A helical minibinder against the HicA toxin

The surface that this binder covers has two parts: a set of strands with their adjoining loops, and a neighboring helix lined largely with polar and charged side chains. It belongs to HicA, the toxin of a toxin-antitoxin pair from Nitrosomonas nitrosa. The binder, 77 residues long, lays two helices across it. All structures and changes in binding described here are computed predictions, not experimental observations.

Target sequence: MLQSWHHDTPEKYIDPLLVTEYSYTMNKADKLIEKLRNSPNGIGFTDFEAALARLGWKFDRQSGSHRLWISPKGARLPLQANGPKAKGYQVKQFLKIYDQEEKI

Starting binder: MSKKELKKRLKQLKKDYDELTERYVALSKAHSKNGKPSPETQKELDRLYRKIARLMEELDRLEEELEEKKKKKKKKQ

Here is the predicted structure of the unmutated complex.
Amino acid sequence: MLQSWHHDTPEKYIDPLLVTEYSYTMNKADKLIEKLRNSPNGIGFTDFEAALARLGWKFDRQSGSHRLWISPKGARLPLQANGPKAKGYQVKQFLKIYDQEEKI
Amino acid sequence: MSKKELKKRLKQLKKDYDELTERYVALSKAHSKNGKPSPETQKELDRLYRKIARLMEELDRLEEELEEKKKKKKKKQ
Repeated sequence: MLQSWHHDTPEKYIDPLLVTEYSYTMNKADKLIEKLRNSPNGIGFTDFEAALARLGWKFDRQSGSHRLWISPKGARLPLQANGPKAKGYQVKQFLKIYDQEEKI
Repeated sequence: MSKKELKKRLKQLKKDYDELTERYVALSKAHSKNGKPSPETQKELDRLYRKIARLMEELDRLEEELEEKKKKKKKKQ
């Protein structure tokens, strides 16, 4: 969670519009992540890469059928771009990285 | 190879993929913080990447074989 617990001082440094926009972004990411947890084999490869981009990951390079993505915190995840579907084991590894980075 | 044996090998290769990817992630993050990696560290990053790439190719091949066995049961008649 990017927003800290500020229930004791809600008026300091907190713009209501900023809080609303921040909460909305987290809700979108949470829904996307829950979709991937529930159906790691049910997402298209293009849709999976679009999800990574939405979550702030950067495409780094392609080498043959392998596409390298870099997380916001520098983790590197190679993906295999064979066929229309993302590979479930790759989606699961993404989720592991995502969960680890959210816990910081 | 039987469906049972394919599933067992896929499970092991996925475990190996997870372990190699975790090492690759850890090495990548450590050197993101400290600037550009040394030539020796870059060689290890490249080595890990190639190992992971070979695992992904083998996983893809075995998953296709398993899927083909499922489809042959349905599509032969």

On the binder's first helix, Tyr17, Thr21 and Glu22 face the target's helix, Tyr24 and Ser28 lie over its strands, and Val25 and Lys29 touch both. On the second, Tyr49, Ile52 and Met56 gather around target Pro78, while Ala53 and Glu57 meet target His66. Each mutant is compared with the parent sequence, meaning the best design up to that point.

Changing binder aspartate 60 to glutamate leaves predicted binding about the same. The longer side chain keeps the hydrogen bond to Asn82, in a target loop, and rests against that residue, but gives up the salt bridge with target Lys87. The starting design remains the parent sequence.

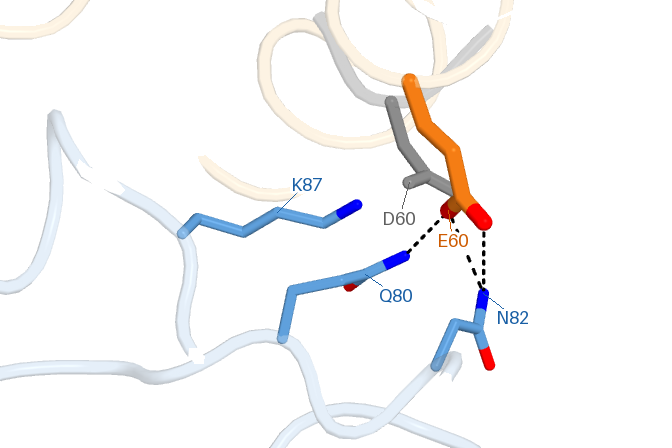
Aspartate 60 to glutamate, with the old side chain in gray, the new one in orange, and target Gln80, Asn82 and Lys87 in blue. In every panel, a dashed line is a polar contact in that particular model; the discussion ignores those that don't recur across predictions.

With glutamate 57 to aspartate, computed binding goes up sharply. The glutamate simply lies against target His66, whereas the aspartate hydrogen bonds to both His66 and Gln80 on the target's strands. Binder Tyr17 also gains contact with target Gln90. Since the charge is the same, the likely explanation is geometry: a chain one carbon shorter holds the carboxylate where both partners can reach it. This mutant becomes the parent sequence.

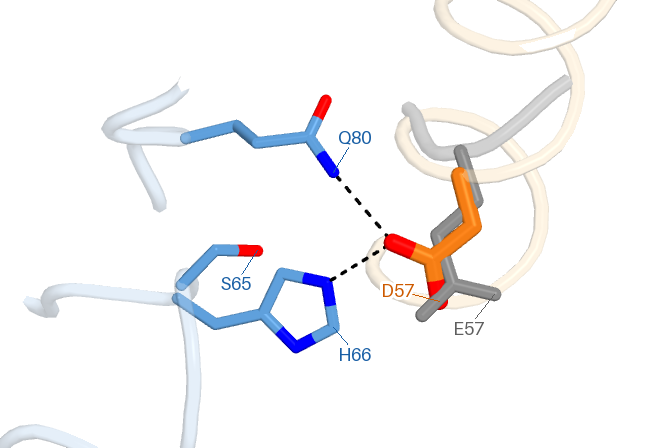
Glutamate 57 to aspartate, beside target Ser65, His66 and Gln80.

Threonine 21 to glutamine, together with methionine 56 to asparagine, ranks lower and is set aside. Binder residue 21 moves from target Gln93 to Pro78. The methionine had spanned target His66, Pro78, Leu79, Gln80 and Tyr89; the asparagine instead hydrogen bonds to Gln80 and touches Lys87 and Gln90. The whole binder shifts, forming some new hydrogen bonds but breaking its Glu22 salt bridge to target Lys96 and bringing its Lys14 near the like charge of target Lys92. Lost nonpolar packing is a plausible cause, though neither mutation is tested alone.

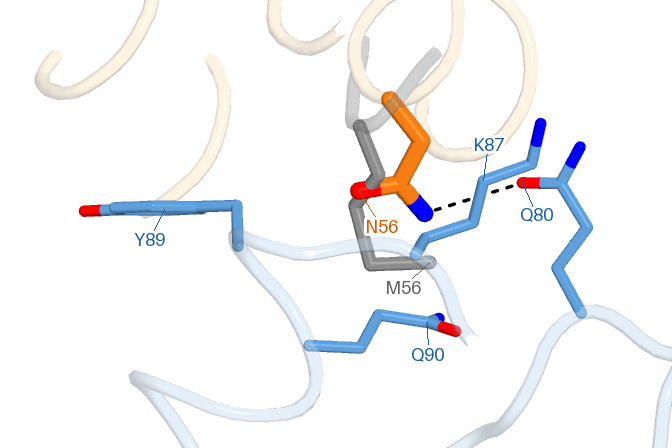
Methionine 56 to asparagine, with the old binder overlaid on the new pose, near target Gln80, Lys87, Tyr89 and Gln90.

The mutant combining valine 25 to alanine and aspartate 60 to histidine comes out ahead in the prediction. Binder Ala25 still touches target Ile97 but no longer Ala75, and His60 keeps the hydrogen bond to target Asn82 without the Lys87 salt bridge. Binder Thr21 now reaches target Leu77 and hydrogen bonds to Gln93. A smaller residue 25 may let the first helix settle differently, but the gain belongs to the pair, and both mutations are carried forward.

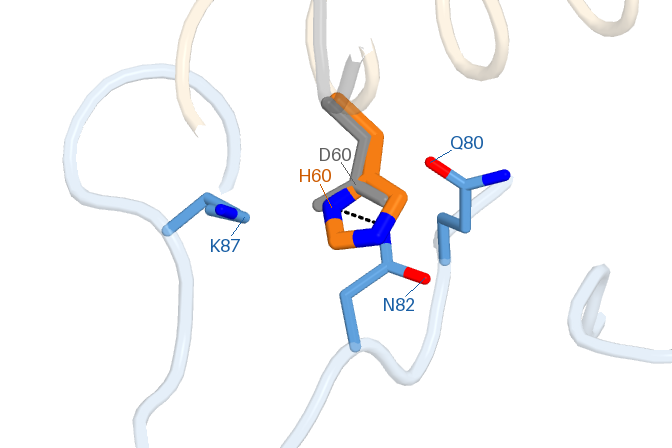
Aspartate 60 to histidine, with target Gln80, Asn82 and Lys87.

Serine 32 to tyrosine makes no real difference to computed binding and is not kept. The ring lies against target Lys73 and Gly74, which the serine only grazes. Losses elsewhere, including the hydrogen bond from binder Tyr17 to the backbone of target Pro78, may offset the added contact.

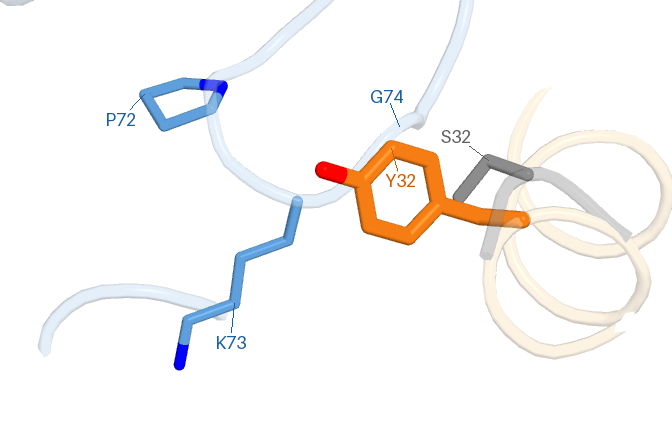
Serine 32 to tyrosine, next to target Pro72, Lys73 and Gly74.

Predicted binding is essentially unchanged by glutamate 22 to serine with leucine 59 to methionine, so the parent sequence stays. Binder Ser22 replaces a salt bridge to target Lys96 with hydrogen bonds to Gln93 and Lys96, and binder Asp18 takes over the charge pairing. The methionine rests on target Tyr89, as the leucine does.

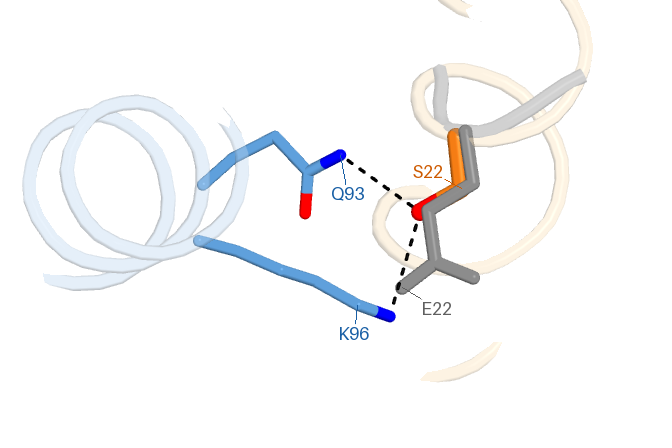
Glutamate 22 to serine, facing target Gln93 and Lys96.

When threonine 21 to serine accompanies glutamate 22 to serine, predicted binding is improved. Binder Ser21 stays against target Gln93, though without the threonine's hydrogen bond to it or its contact with Leu77. Binder Ser22 again bonds to target Gln93 and Lys96, Asp18 pairs with that lysine, and Tyr24 gains a hydrogen bond to target Arg76. Since Ser22 brings no gain alongside Met59, the smaller residue 21 probably contributes, alone or in combination. Both serines enter the parent sequence.

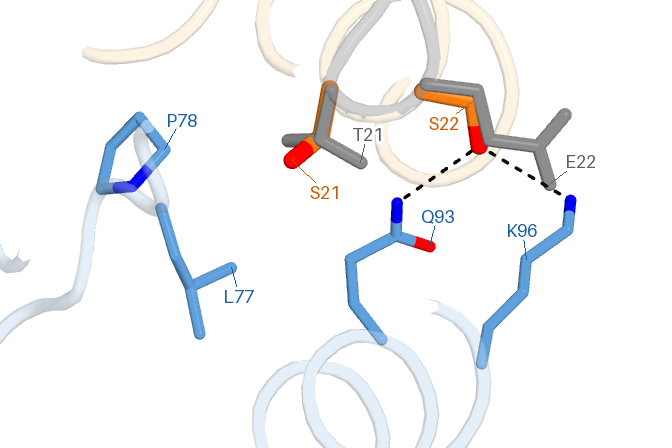
Threonine 21 to serine and glutamate 22 to serine, with target Leu77, Pro78, Gln93 and Lys96.

Serine 32 to histidine ranks about level with the parent sequence and is not adopted. Like tyrosine, histidine covers target Lys73 and Gly74, and here binder Ala25 also reaches target Ala75. Extra contact at this edge of the site seems to be worth little.

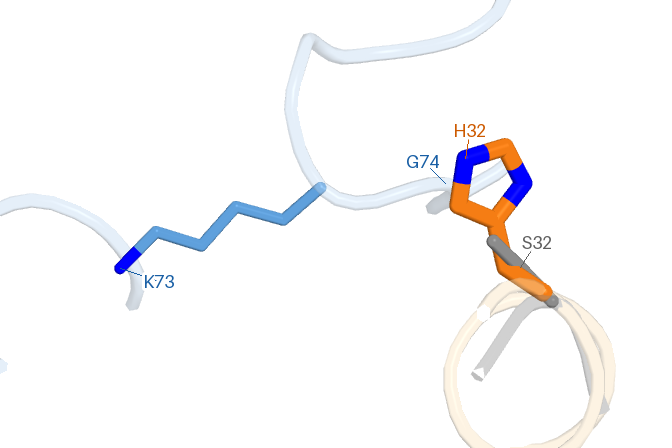
Serine 32 to histidine, beside target Lys73 and Gly74.

After alanine 53 to valine, computed binding holds steady. Both side chains lean on target His66, and the added methyl groups find no new partner. The alanine stays.

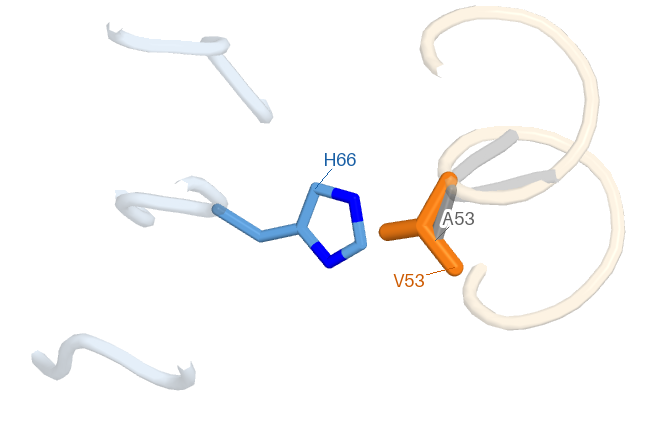
Alanine 53 to valine, with target His66.

Lysine 29 to valine comes out about even in the prediction. The valine touches target Gly74 and Ala75, losing the contact with Lys73 and the salt bridge with Glu101. That bridge may contribute little, as is common when water competes for the charges. The parent sequence retains lysine.

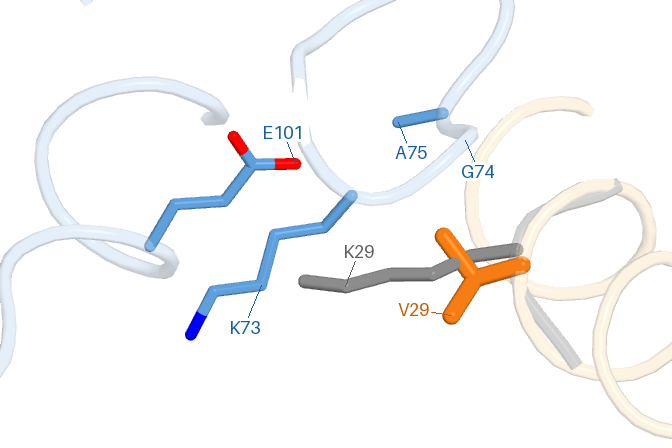
Lysine 29 to valine, among target Lys73, Gly74, Ala75 and Glu101.

Aspartate 18 to alanine, paired with glutamate 63 to aspartate, leaves predicted binding much as it is, and neither is kept. Binder Ala18 loses the salt bridge to target Lys96 and only brushes Gln93, while Asp63 preserves the bridge to target Lys87. A new hydrogen bond from binder Ser21 to target Gln93 may compensate.

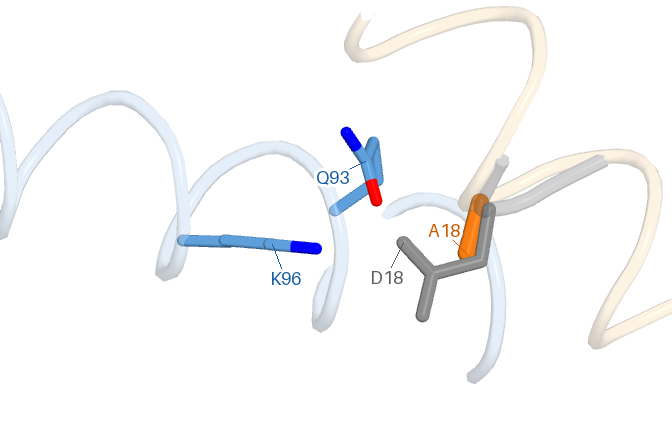
Aspartate 18 to alanine, near target Gln93 and Lys96.

With tyrosine 24 to valine and serine 28 to glutamate, computed binding goes down steeply. The mutant cannot be placed reliably on the target, so only the old contacts offer clues. In the parent sequence, Tyr24 lies across target Arg76 and Pro78, and Ser28 hydrogen bonds to the backbone of target Gly74 and Arg76. Removing the ring, forcing a long charged chain against the strand, or both could disrupt this patch.

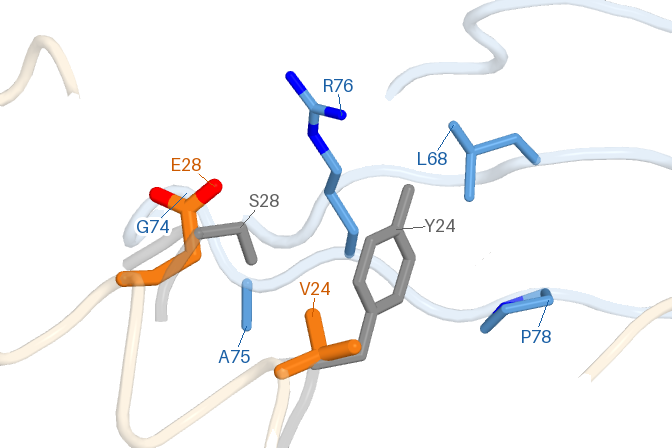
Tyrosine 24 to valine and serine 28 to glutamate, overlaid on the earlier pose, with target Leu68, Gly74, Arg76 and Pro78.

Serine 28 to asparagine, on its own, ranks lower. The amide still bonds to the backbone of target Gly74, but its hydrogen bond to Arg76 no longer goes to the backbone. This suggests that a small hydroxyl fits the strand better, and the serine remains.

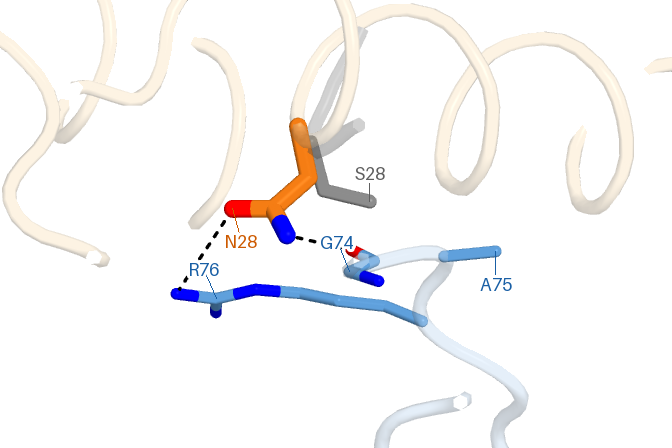
Serine 28 to asparagine, alongside target Gly74, Ala75 and Arg76.

Serine 22 to aspartate plus alanine 25 to arginine comes out far behind in the prediction, with no dependable bound arrangement. Arginine may be too bulky where the alanine meets target Ile97, and aspartate may not reproduce the serine's bonds to target Gln93 and Lys96. The two effects cannot be separated.

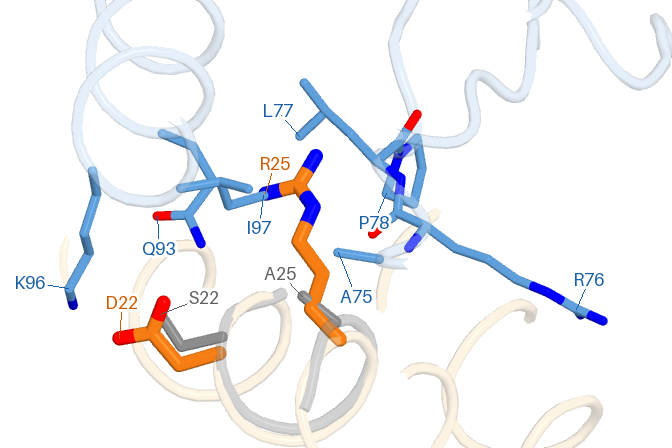
Serine 22 to aspartate and alanine 25 to arginine, placed on the earlier pose, with target Ala75, Gln93, Lys96 and Ile97.

For serine 22 to aspartate with histidine 60 to leucine, predicted binding is greatly reduced, and the binder's position is again uncertain. In the parent sequence, His60 touches target Asn82 and hydrogen bonds to Lys87, a bond that leucine's side chain cannot make. Binder Asp22, shared with the previous mutant, is also a suspect, although charge alone is an unlikely reason because glutamate is accommodated there earlier. Neither pair is carried forward.

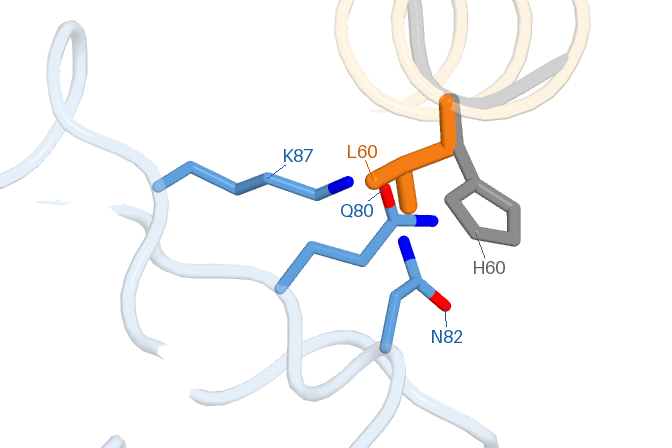
Histidine 60 to leucine, superimposed on the earlier pose, with target Gln80, Asn82 and Lys87.

Methionine 56 to leucine ranks about the same and is not retained. Leucine keeps target Pro78 and Gln80 while losing His66, Leu79 and Tyr89. Nonpolar contact at the center of this patch may matter more than the methionine's full reach.

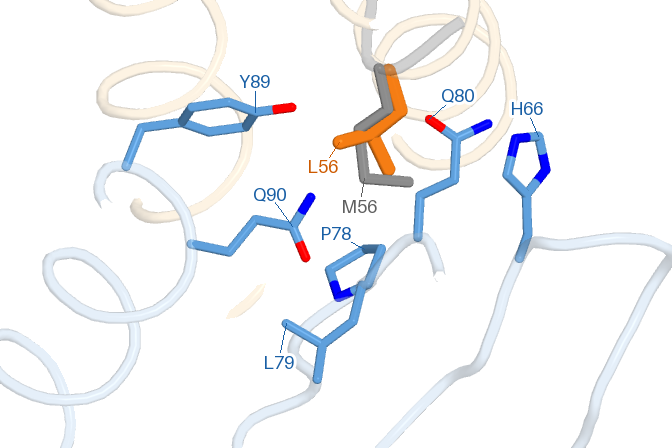
Methionine 56 to leucine, among target His66, Pro78, Leu79, Gln80 and Tyr89.

Combining lysine 29 to valine with alanine 53 to leucine hardly moves computed binding, and the parent sequence stands. The valine touches only target Ala75, the leucine stays on target His66, and binder Tyr24 loses its hydrogen bond to target Arg76. Both mutated positions again appear tolerant.

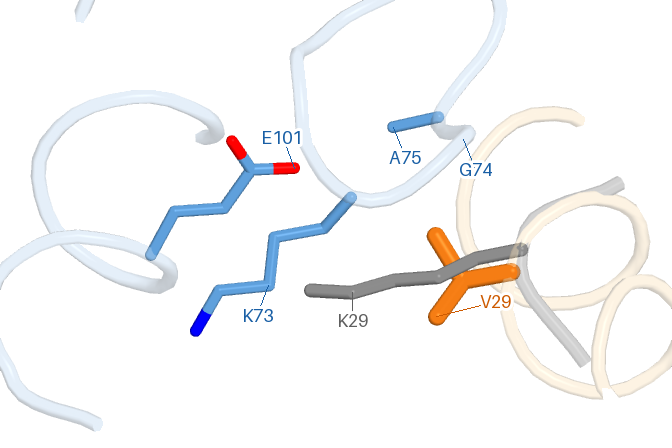
Lysine 29 to valine, with target Lys73, Gly74, Ala75 and Glu101.

Aspartate 18 to asparagine with lysine 29 to alanine comes out roughly level in the prediction and is not kept. The salt bridges to target Lys96 and Glu101 disappear. Instead, binder Asn18 hydrogen bonds to target Gln93 and Lys96, while Ala29 touches target Ala75 and bonds, backbone to backbone, with Gly74. Neutral hydrogen bonds can apparently stand in for these charge pairs.

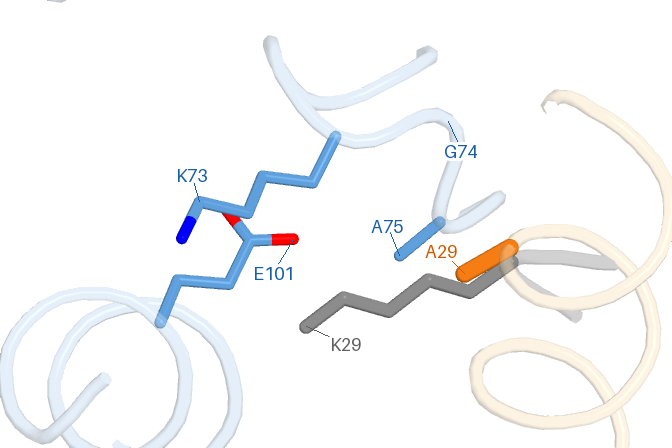
Lysine 29 to alanine, near target Lys73, Gly74, Ala75 and Glu101.

The best design overall carries threonine 21 to serine, glutamate 22 to serine, valine 25 to alanine, glutamate 57 to aspartate and aspartate 60 to histidine. Its predicted binding is far better than the starting design's, and its interface is modelled with confidence.

Final binder: MSKKELKKRLKQLKKDYDELSSRYAALSKAHSKNGKPSPETQKELDRLYRKIARLMDELHRLEEELEEKKKKKKKKQ

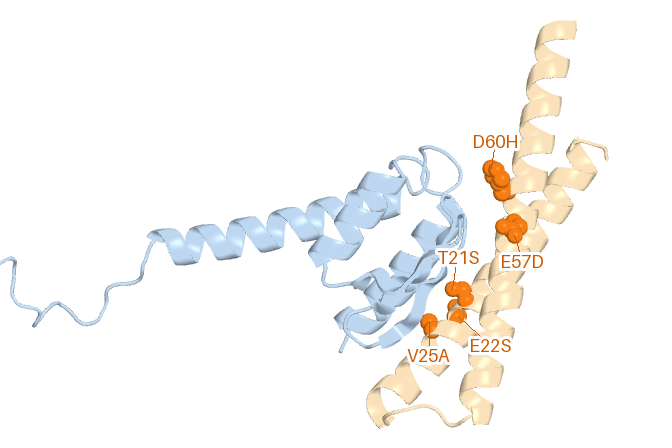
The final complex, with the target in pale blue, the binder in pale orange and the side chains that differ from the start as orange spheres.

Against this target, the predictions favor short polar side chains placed for hydrogen bonding. The clearest cases are aspartate at binder position 57, meeting target His66 and Gln80, and serine at 28, against the backbone of target Gly74 and Arg76. Paired mutations also support small residues at 21, 22 and 25, facing the target's helix, and histidine at 60, beside its Asn82 and Lys87. Aromatic and nonpolar residues at binder positions 17, 24, 49, 52, 56 and 59 cover the area around target Pro78 and Tyr89, though 17, 49 and 52 are never varied. Either methionine or leucine serves at 56.

The predictions give little reward for extra bulk at binder positions 32 and 53 or for salt bridges from 18 and 29. They argue against a larger side chain at 28. With the caution due to mutations tested only in pairs, they also disfavor glutamine at 21, aspartate at 22, loss of the ring at 24, arginine at 25, asparagine at 56 and leucine at 60.